Researcher: The serine on which carrier domains hold their phosphopantetheine arm lies within our site, on the carrier domain of polyketide synthase PksJ from Bacillus subtilis. The binder is an antibody Fv.

Target: TSPKNIQDTVFTIWQEVLKTSDIEWDDGFFDVGGDSLLAVTVADRIKHELSCEFSVTDLFEYSTIKNISQYITEQR

Starting design: VH: QVQLVQSGAEVKKPGASVKVSCKASGYTFIYFFVHWVRQAPGQGLEWMGYILWAGGYKKYAQNFQDRVTMTRDTSISTAYMELSRLRSDDTAVYYCARLDLLTIETFKAYWGQGTTVTVSS VL: DIVMSQSPSSLSASVGDRVTITCKSSQSLYNDYYKVNYLAWYQQKPGKSPKLLIYWASIRASGVPDRFSGSGSGTDFTLTISSLQPEDFATYYCQQLASLWTFGQGTKLEIK

Backbone model:
């Protein structure tokens, strides 16, 4: 999957789980309305939809769509 | 094993502030939330808010929004809850609680022993 | 805010009895993605902090005896103690985790 597809997928997951399109790619997940259960949901969706190693720990650590997408890209 | 140890009992006058500490011991995962919950005598559990340990993001219950401050000091593994402009109905046991939720299948909750705060003239 | 209502507020029972405590939420706690309900049950003994018994409405926490079970979905939930033991004297709380945290008002269980 290309880097653009990774970013678009992560962005779409955030939009759907947070129920908003008002998200910048360098916004922190918890700054735009994330909470612990939403974080678990996002991490699980990223893991399965992008077929990658990704956990809620990674969401806490990388925090933004930009950093998460970079982390997933480098994993491959 | 994670243990949460809270500061000792406090007696305060109306109008004062109280700051309760919650120190984590044992090996700790640093990406978690510390929740604060209080319990007035003979009453149920009332959620006050949380602080995200990494980064310090906070969310407070609406009825405490203008009186509560939650902070943490990562160098000593301690979270704090401060409640200002105390009233007699703030008399309660105050608990810190940590929720570790890594996947939907792994759910672990840790509670401090509670801190009794008595507000009386 | 999601309001949680427990009933009864108190009850007395004998060792060996089956005890049922109910909890109702003002909004559905069902999560469509995981197909689980965001509800937990806690036991609290006098002078002690709450202890997690059941999470996601029906899953026993580690170390919790088999006599404790949870059931229900959506807005209606039940905690059952199948054969009451002397150590089960406590207050029981339900908690929703779907939108921040809200607790039921508690059910005090007294052993006759």
């Amino acid at each position: 999957t290309s880097p653009k597809n990774i970013q678009d997928t992560v962005f779409t997951i955030w939009q759907e789980v947070l129920k908003t399109s008002d998200i910048e790619w360098d916004d922190g997940f918890f700054d735009v309305g994330g909470d612990s259960l939403l974080a678990v949901t996002v991490a699980d969706r990223i893991k399965h939809e992008l077929s990658c190693e990704f956990s809620v720990t990674d969401l806490f650590e990388y925090s933004t769509i930009k950093n998460i997408s970079q982390y997933i890209t480098e994993q491959r | 094993q994670v243990q949460l140890v809270q500061s000792g009992a406090e007696v305060k006058k109306p109008g004062a502030s109280v700051k309760v500490s919650c120190k984590a011991s044992g090996y700790t995962f640093i990406y978690f939330f510390v929740h604060w919950v209080r319990q007035a005598p003979g009453q149920g559990l009332e959620w006050m808010g949380y602080i995200l340990w990494a980064g310090g993001y906070k969310k407070y219950a609406q009825n405490f929004q203008d009186r509560v401050t939650m902070t943490r000091d990562t160098s000593i593994s301690t979270a704090y809850m401060e409640l200002s402009r105390l009233r007699s109905d703030d008399t309660a046991v105050y608990y810190c609680a940590r929720l570790d939720l890594l996947t939907i299948e792994t759910f672990k909750a840790y509670w401090g022993q509670g801190t009794t705060v008595t507000v009386s003239s | 805010d999601i309001v949680m209502s427990q009933s009864p507020s108190s009850l007395s029972a004998s060792v060996g009895d089956r005890v049922t405590i109910t909890c109702k939420s003002s909004q559905s706690l069902y999560n469509d993605y995981y197909k689980v309900n965001y509800l937990a049950w806690y036991q609290q003994k006098p002078g002690k902090s709450p202890k997690l018994l059941i999470y996601w409405a029906s899953i026993r926490a580690s170390g919790v005896p088999d006599r404790f079970s949870g059931s229900g979905s959506g807005t209606d939930f039940t905690l059952t103690i199948s054969s009451l033991q002397p150590e089960d004297f406590a207050t029981y709380y339900c908690q929703q985790l779907a939108s921040l945290w809200t607790f039921g008002q508690g059910t005090k269980l007294e052993i006759k």

How do they meet?

Modeller: The structures are predictions, and every change in binding is computed from them rather than measured. H: and L: mark the binder's heavy and light chains, each numbered sequentially; unprefixed residues are the target's.

The site is mostly helical. H:Phe33 lies against that serine, Ser36, and against Phe30 and Phe60. Other heavy-chain residues reach Val56, Thr57 and Glu61. Both chains cover Leu37 and Val40, and CDR-L1 continues along Thr41, Asp44 and Arg45. Each step is compared with the incumbent, the best design so far.

Researcher: L:Tyr33 rests against Thr41, Asp44 and Arg45, hydrogen bonding to Asp44. What does L:Tyr33→Gln do?

Modeller: It is predicted to be strongly deleterious. No reliable pose emerges, so the new contacts are unknown. Glutamine can hydrogen bond, but probably cannot replace the ring's broad packing surface.

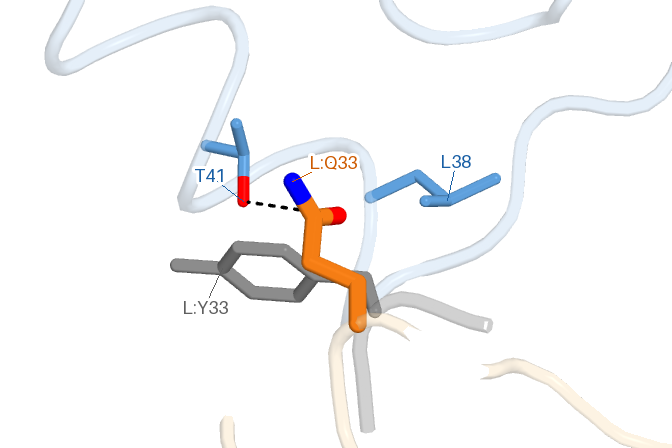
L:Tyr33→Gln near Leu38 and Thr41, with the old binder overlaid on the new pose, the old side chain gray, the new orange and target residues blue. These views use one predicted model apiece and draw its polar contacts as dashes; only those that persist from model to model count as bonds in the text.

Researcher: Next come H:Ile104→Val, L:Tyr34→Leu, L:Tyr38→Phe and L:Ser99→Asp. L:Tyr34 contacts Val40, Thr41 and Asp44 and hydrogen bonds to the Val40 backbone. L:Tyr38 covers Leu37, H:Ile104 grazes Val40, and L:Ser99 has no stable contact.

Modeller: The combination is predicted to be deleterious, and its pose is uncertain. Losing the ring at L:34 may contribute, but the substitutions cannot be separated here.

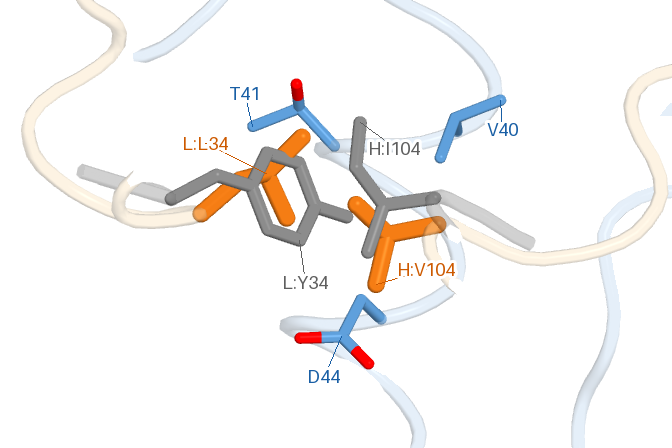
L:Tyr34→Leu and H:Ile104→Val beside Val40, Thr41 and Asp44.

Researcher: What about L:Tyr34→Ser alone, at that same spot over Val40, Thr41 and Asp44?

Modeller: That is also predicted to be deleterious, with no dependable pose. Serine keeps a hydroxyl but is probably too short to cover this stretch of helix.

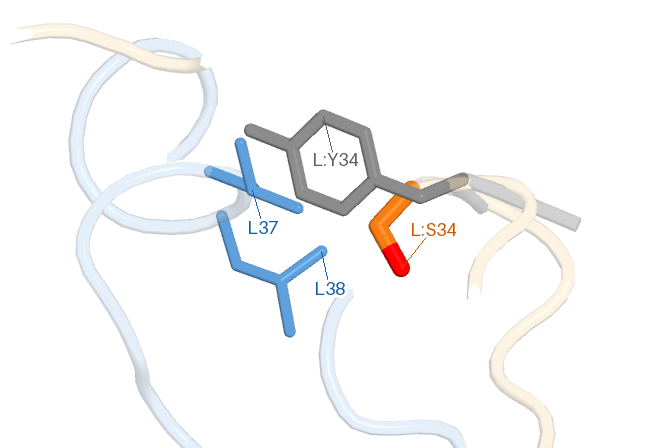
L:Tyr34→Ser with Leu37 and Leu38, the old binder superimposed on the new pose.

Researcher: And L:Tyr34→Leu by itself, replacing the same ring and backbone bond?

Modeller: Again the prediction is deleterious and the pose unresolved. Hydrophobic character alone seems insufficient, perhaps because a branched side chain fits here less well than a flat ring.

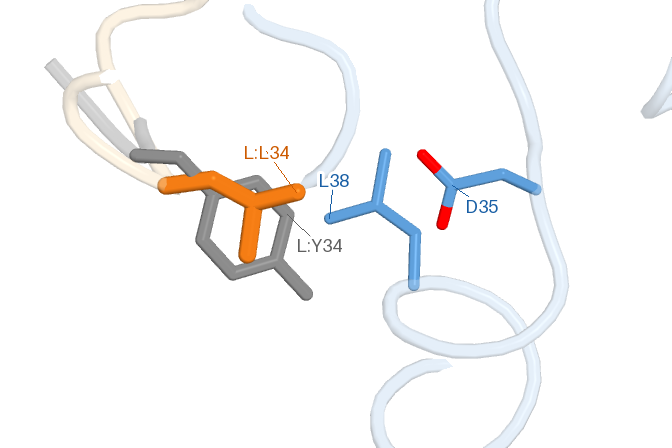
L:Tyr34→Leu with Asp35 and Leu38, the old binder superimposed on the new pose.

Researcher: L:Tyr34→Phe keeps the ring and removes the hydroxyl that bonds to Val40. How does it fare?

Modeller: It is predicted to be strongly beneficial and becomes the incumbent. Phenylalanine still covers Val40, Thr41 and Asp44, without the hydrogen bond. The ring is apparently what matters. The hydroxyl may constrain its placement, or cost more to strip of water than its bond repays.

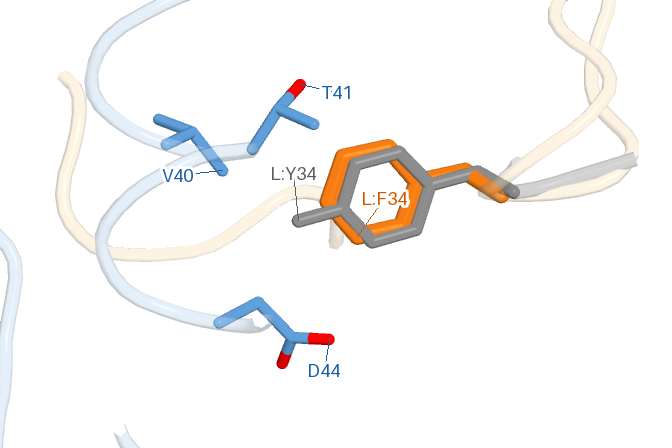
L:Tyr34→Phe against Val40, Thr41 and Asp44.

Researcher: Now take H:Leu52→Phe, H:Ala54→Tyr and H:Gly55→Lys in CDR-H2, with L:Asn31→Asp. Only H:Leu52 has a consistent contact beforehand, with Phe30.

Modeller: This step is predicted to be slightly beneficial, and all four carry forward. H:Phe52 spans Phe30 and Phe60, while H:Tyr54 and H:Tyr31 both gain hydrogen bonds to Glu61. H:Lys55 brushes Phe60, and L:Asp31 has no regular partner. Wider aromatic packing and the Glu61 bonds plausibly help, though no single substitution can be credited.

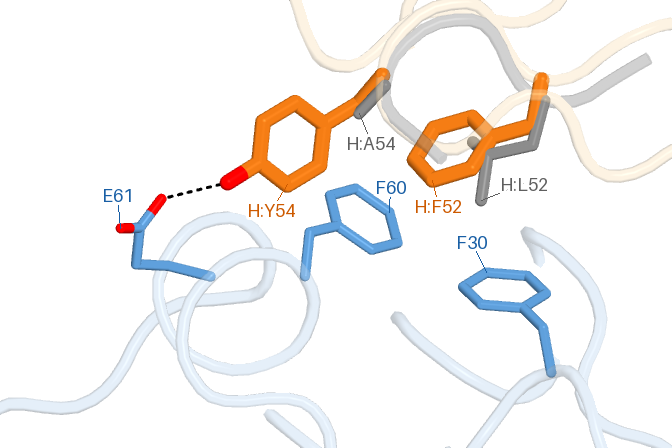
H:Leu52→Phe and H:Ala54→Tyr with Phe30, Phe60 and Glu61.

Researcher: What follows from H:Ile30→Thr, H:Tyr54→Arg, H:Lys55→Gly and L:Leu97→Phe? H:Tyr54 bonds to Glu61, H:Lys55 and L:Leu97 skim Phe60 and Leu37 respectively, and H:Ile30 has no stable contact.

Modeller: Together they are predicted to be strongly deleterious. H:Arg54 forms a salt bridge with Glu61 and L:Phe97 meets Leu37, but H:Tyr57 loses its packing against Phe30 and Asp31, and H:Leu102 leaves Val56. The new charge pair probably cannot repay that lost packing.

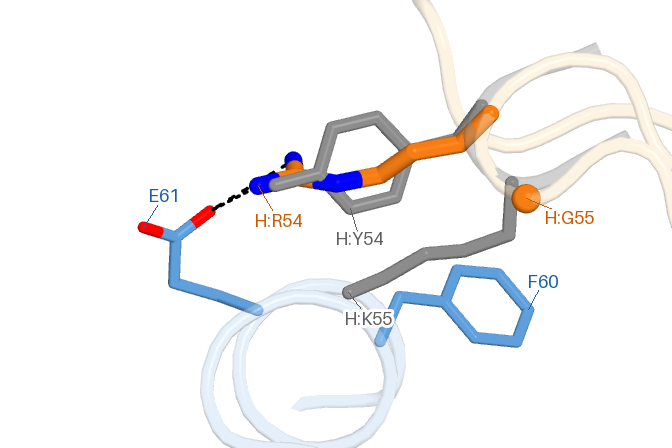
H:Tyr54→Arg and H:Lys55→Gly near Phe60 and Glu61.

Researcher: Consider H:Phe52→Leu, L:Phe34→His and L:Ala98→Glu. The heavy-chain ring touches Phe30 and Phe60, the light-chain ring covers Val40, Thr41 and Asp44, and L:Ala98 just reaches Leu37.

Modeller: The set is predicted to be deleterious. H:Leu52 retains both partners, and L:Glu98 grazes Asp35 and Leu37. L:His34 touches Thr41 and bonds to Asp44 but leaves Val40, while L:Tyr33 loses its Thr41 contact and Asp44 bond. A polar ring may unsettle CDR-L1, despite new packing of H:Ile104 against Val40 and H:Tyr54 against Phe60.

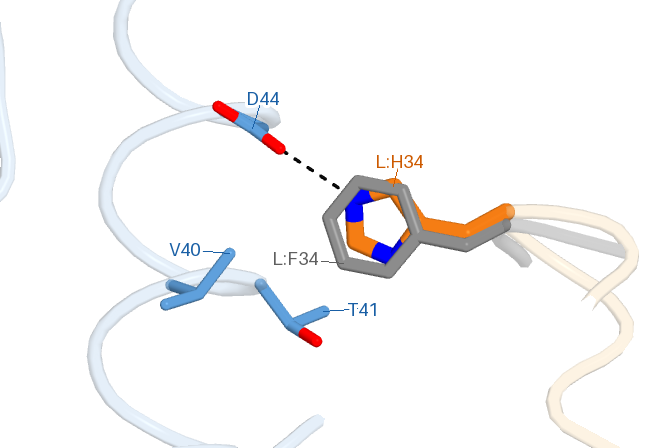
L:Phe34→His beside Val40, Thr41 and Asp44.

Researcher: How about H:Val34→Leu, L:Ile59→Thr and L:Ala98→Lys? The first two positions lack steady contacts, and the alanine only skims Leu37.

Modeller: They are predicted to be slightly beneficial, and all three join the incumbent. L:Lys98 still only skims Leu37 and the others gain no partner, so the contacts do not explain the gain.

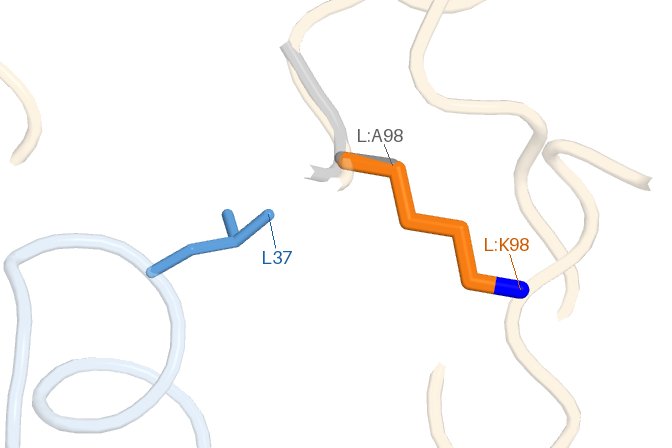
L:Ala98→Lys near Leu37.

Researcher: Then come H:Ile30→Leu, H:Lys55→Gly, L:Phe34→Tyr and L:Lys98→Ala. Of the outgoing residues, only L:Phe34 packs firmly, over Val40, Thr41 and Asp44.

Modeller: The predicted effect is strongly deleterious. L:Tyr34 hydrogen bonds to Asp44 and the Val40 and Thr41 backbone, but no longer packs against Val40. L:Tyr33 loses Thr41 and its Asp44 bond, and H:Tyr54 its Glu61 bond, although H:Phe33 gains Asp35 and H:Ile104 gains Val40. This fits the earlier preference for phenylalanine, though the other substitutions may contribute. New hydrogen bonds can come at their neighbours' expense.

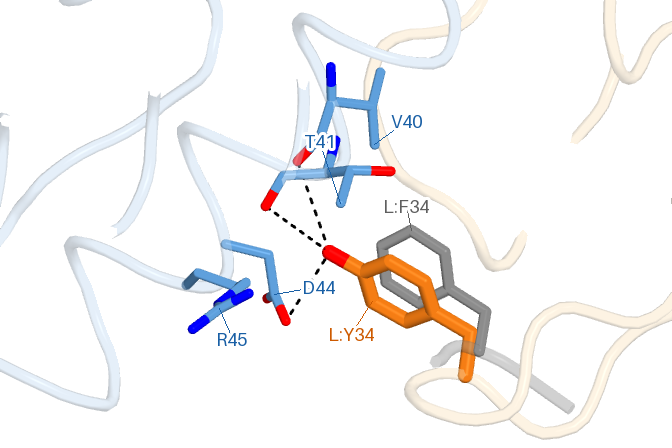
L:Phe34→Tyr with Val40, Thr41, Asp44 and Arg45.

Researcher: What of H:Thr28→Asn, H:Phe29→Ser, H:Phe32→Tyr and H:Phe52→Asn? H:Phe52 lies across Phe30 and Phe60, H:Phe29 grazes Thr57, and the others have no lasting contact.

Modeller: This group is predicted to be deleterious. H:Asn52 scarcely reaches either phenylalanine, H:Tyr57 loses Phe30, and H:Ser29 leaves Thr57. H:Tyr32 brushes Phe60, H:Phe33 gains Asp35, and H:Tyr54 settles against Glu61. The likeliest cost is a small polar side chain facing an aromatic patch.

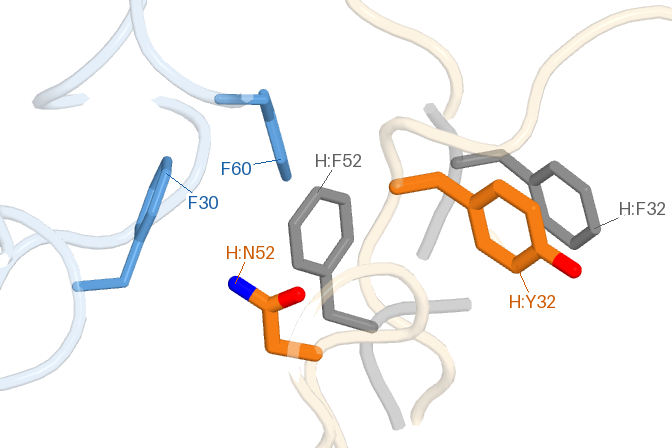
H:Phe52→Asn and H:Phe32→Tyr near Phe30 and Phe60.

Researcher: Another step combines H:Tyr31→Ile, H:Tyr54→Met, H:Tyr57→Arg and H:Leu102→Tyr. The first two tyrosines touch Phe60 and bond to Glu61, with H:Tyr31 also on Thr57. H:Tyr57 covers Phe30 and Asp31, and H:Leu102 meets Val56.

Modeller: It is predicted to be strongly deleterious. H:Ile31 and H:Met54 keep the packing but lose the Glu61 bonds, and H:Tyr102 only grazes Val40 and Val56. H:Arg57 keeps its partners, bonds to their backbone and forms a salt bridge with Asp31, while H:Phe33 gains Asp35 and H:Lys55 closes on Phe60. The losses at Glu61 and Val56 may outweigh those additions.

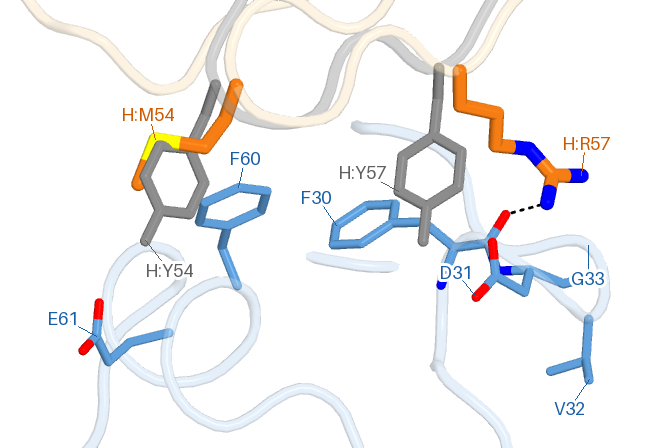
H:Tyr57→Arg and H:Tyr54→Met with Phe30, Asp31, Phe60 and Glu61.

Researcher: And H:Lys58→Thr, L:Tyr30→Phe and L:Ser99→Asp, where none of the original residues consistently meets the target?

Modeller: They are predicted to be neutral, so the incumbent stays. The replacements form no stable contacts either, which probably explains it.

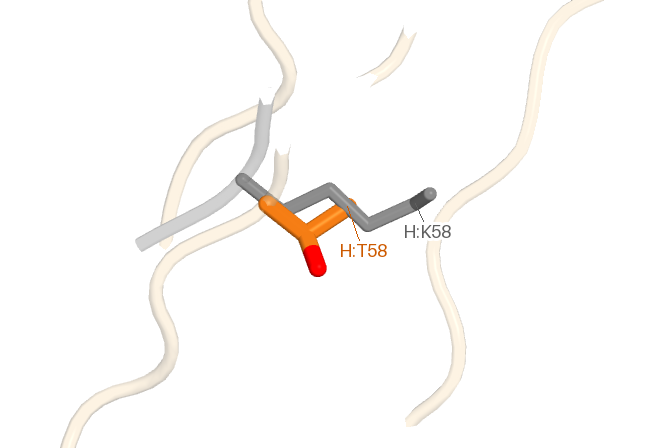
H:Lys58→Thr, with no target residue near enough to show.

Researcher: What does H:Phe32→Tyr do alone? That CDR-H1 phenylalanine has no regular target partner.

Modeller: The prediction is neutral, and it is not kept. Tyrosine finds no partner either, suggesting that the earlier loss in its company came from the other substitutions.

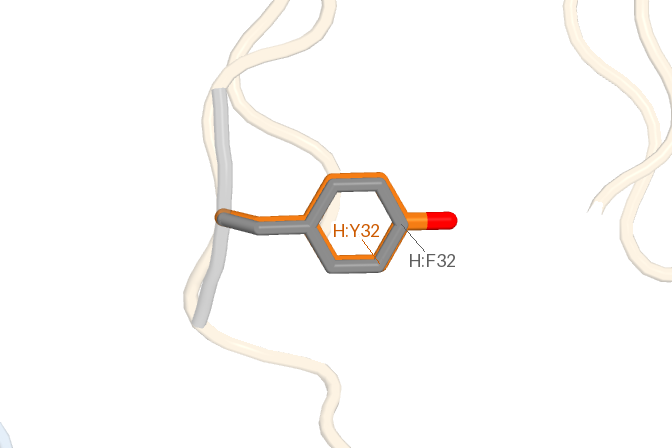
H:Phe32→Tyr, with no target residue within drawing range.

Researcher: Take H:Phe52→Trp, L:Tyr33→His and L:Lys98→Tyr. Beforehand, H:Phe52 spans Phe30 and Phe60, L:Tyr33 lies along Thr41, Asp44 and Arg45, and L:Lys98 brushes Leu37.

Modeller: These are predicted to be strongly deleterious. H:Trp52 keeps both partners. L:His33 retains Thr41, Arg45 and the Asp44 bond but stops packing against Asp44, and L:Tyr98 grazes Lys19 instead of Leu37. Ring size may matter, though such modest contact changes do not fully explain so large a drop.

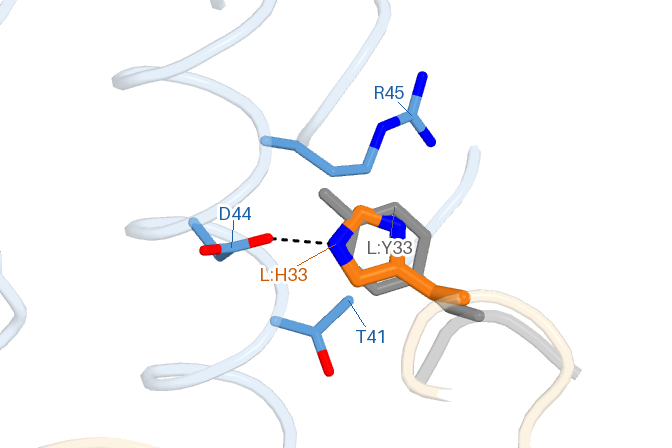
L:Tyr33→His against Thr41, Asp44 and Arg45.

Researcher: What about H:Phe29→Ser, H:Lys55→Leu, H:Thr103→Glu and L:Lys98→Ala? The originals lightly touch Thr57, Phe60, Val40 and Leu37, respectively.

Modeller: The step is predicted to be neutral, leaving the incumbent in place. H:Ser29 loses its contact, and the others remain marginal, with H:Leu55 also brushing Phe30. H:Tyr31 and H:Tyr54 lose their Glu61 bonds while H:Leu102 gains Thr57, so those bonds may be dispensable or offset by packing.

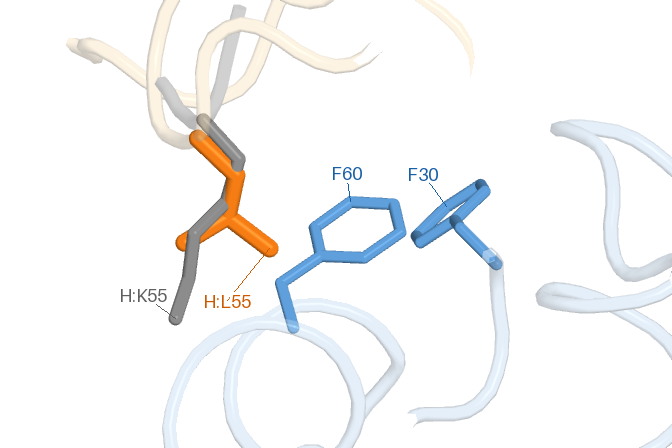
H:Lys55→Leu near Phe30 and Phe60.

Researcher: Which design comes out best overall?

Modeller: It carries L:Tyr34→Phe, then H:Leu52→Phe, H:Ala54→Tyr, H:Gly55→Lys and L:Asn31→Asp, then H:Val34→Leu, L:Ile59→Thr and L:Ala98→Lys. Together these are predicted to be strongly beneficial relative to the start, with moderate confidence in the modelled interface.

Final design: VH: QVQLVQSGAEVKKPGASVKVSCKASGYTFIYFFLHWVRQAPGQGLEWMGYIFWYKGYKKYAQNFQDRVTMTRDTSISTAYMELSRLRSDDTAVYYCARLDLLTIETFKAYWGQGTTVTVSS VL: DIVMSQSPSSLSASVGDRVTITCKSSQSLYDDYFKVNYLAWYQQKPGKSPKLLIYWASTRASGVPDRFSGSGSGTDFTLTISSLQPEDFATYYCQQLKSLWTFGQGTKLEIK

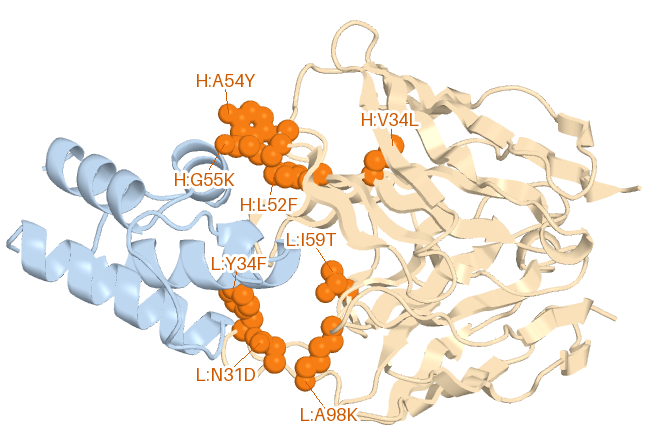
The final complex, with the target pale blue, the binder pale orange and side chains that differ from the start as orange spheres.

Researcher: So what does this target want from a binder?

Modeller: The predictions favor aromatic rings laid along its helices. The clearest case is phenylalanine at L:34, over Val40, Thr41 and Asp44, beside tyrosine at L:33, which bonds to Asp44 and reaches Arg45.

Around Phe30 and Phe60, they favor phenylalanine at H:52 and tyrosines at H:31, H:54 and H:57, though that evidence comes from grouped substitutions. H:Phe33 completes this cluster. H:Leu101, L:Tyr38 and L:Trp56 cover Leu37, and H:Leu102 covers Val56, but none of these is varied alone.

They argue against glutamine at L:33, and against small, aliphatic or hydroxyl-bearing side chains at L:34. More tentatively, avoid histidine at either position, asparagine at H:52, and arginine in place of the CDR-H2 tyrosines. Designs that add salt bridges or hydrogen bonds while giving up packing at Phe30, Val40 or Val56 are predicted to fare worse.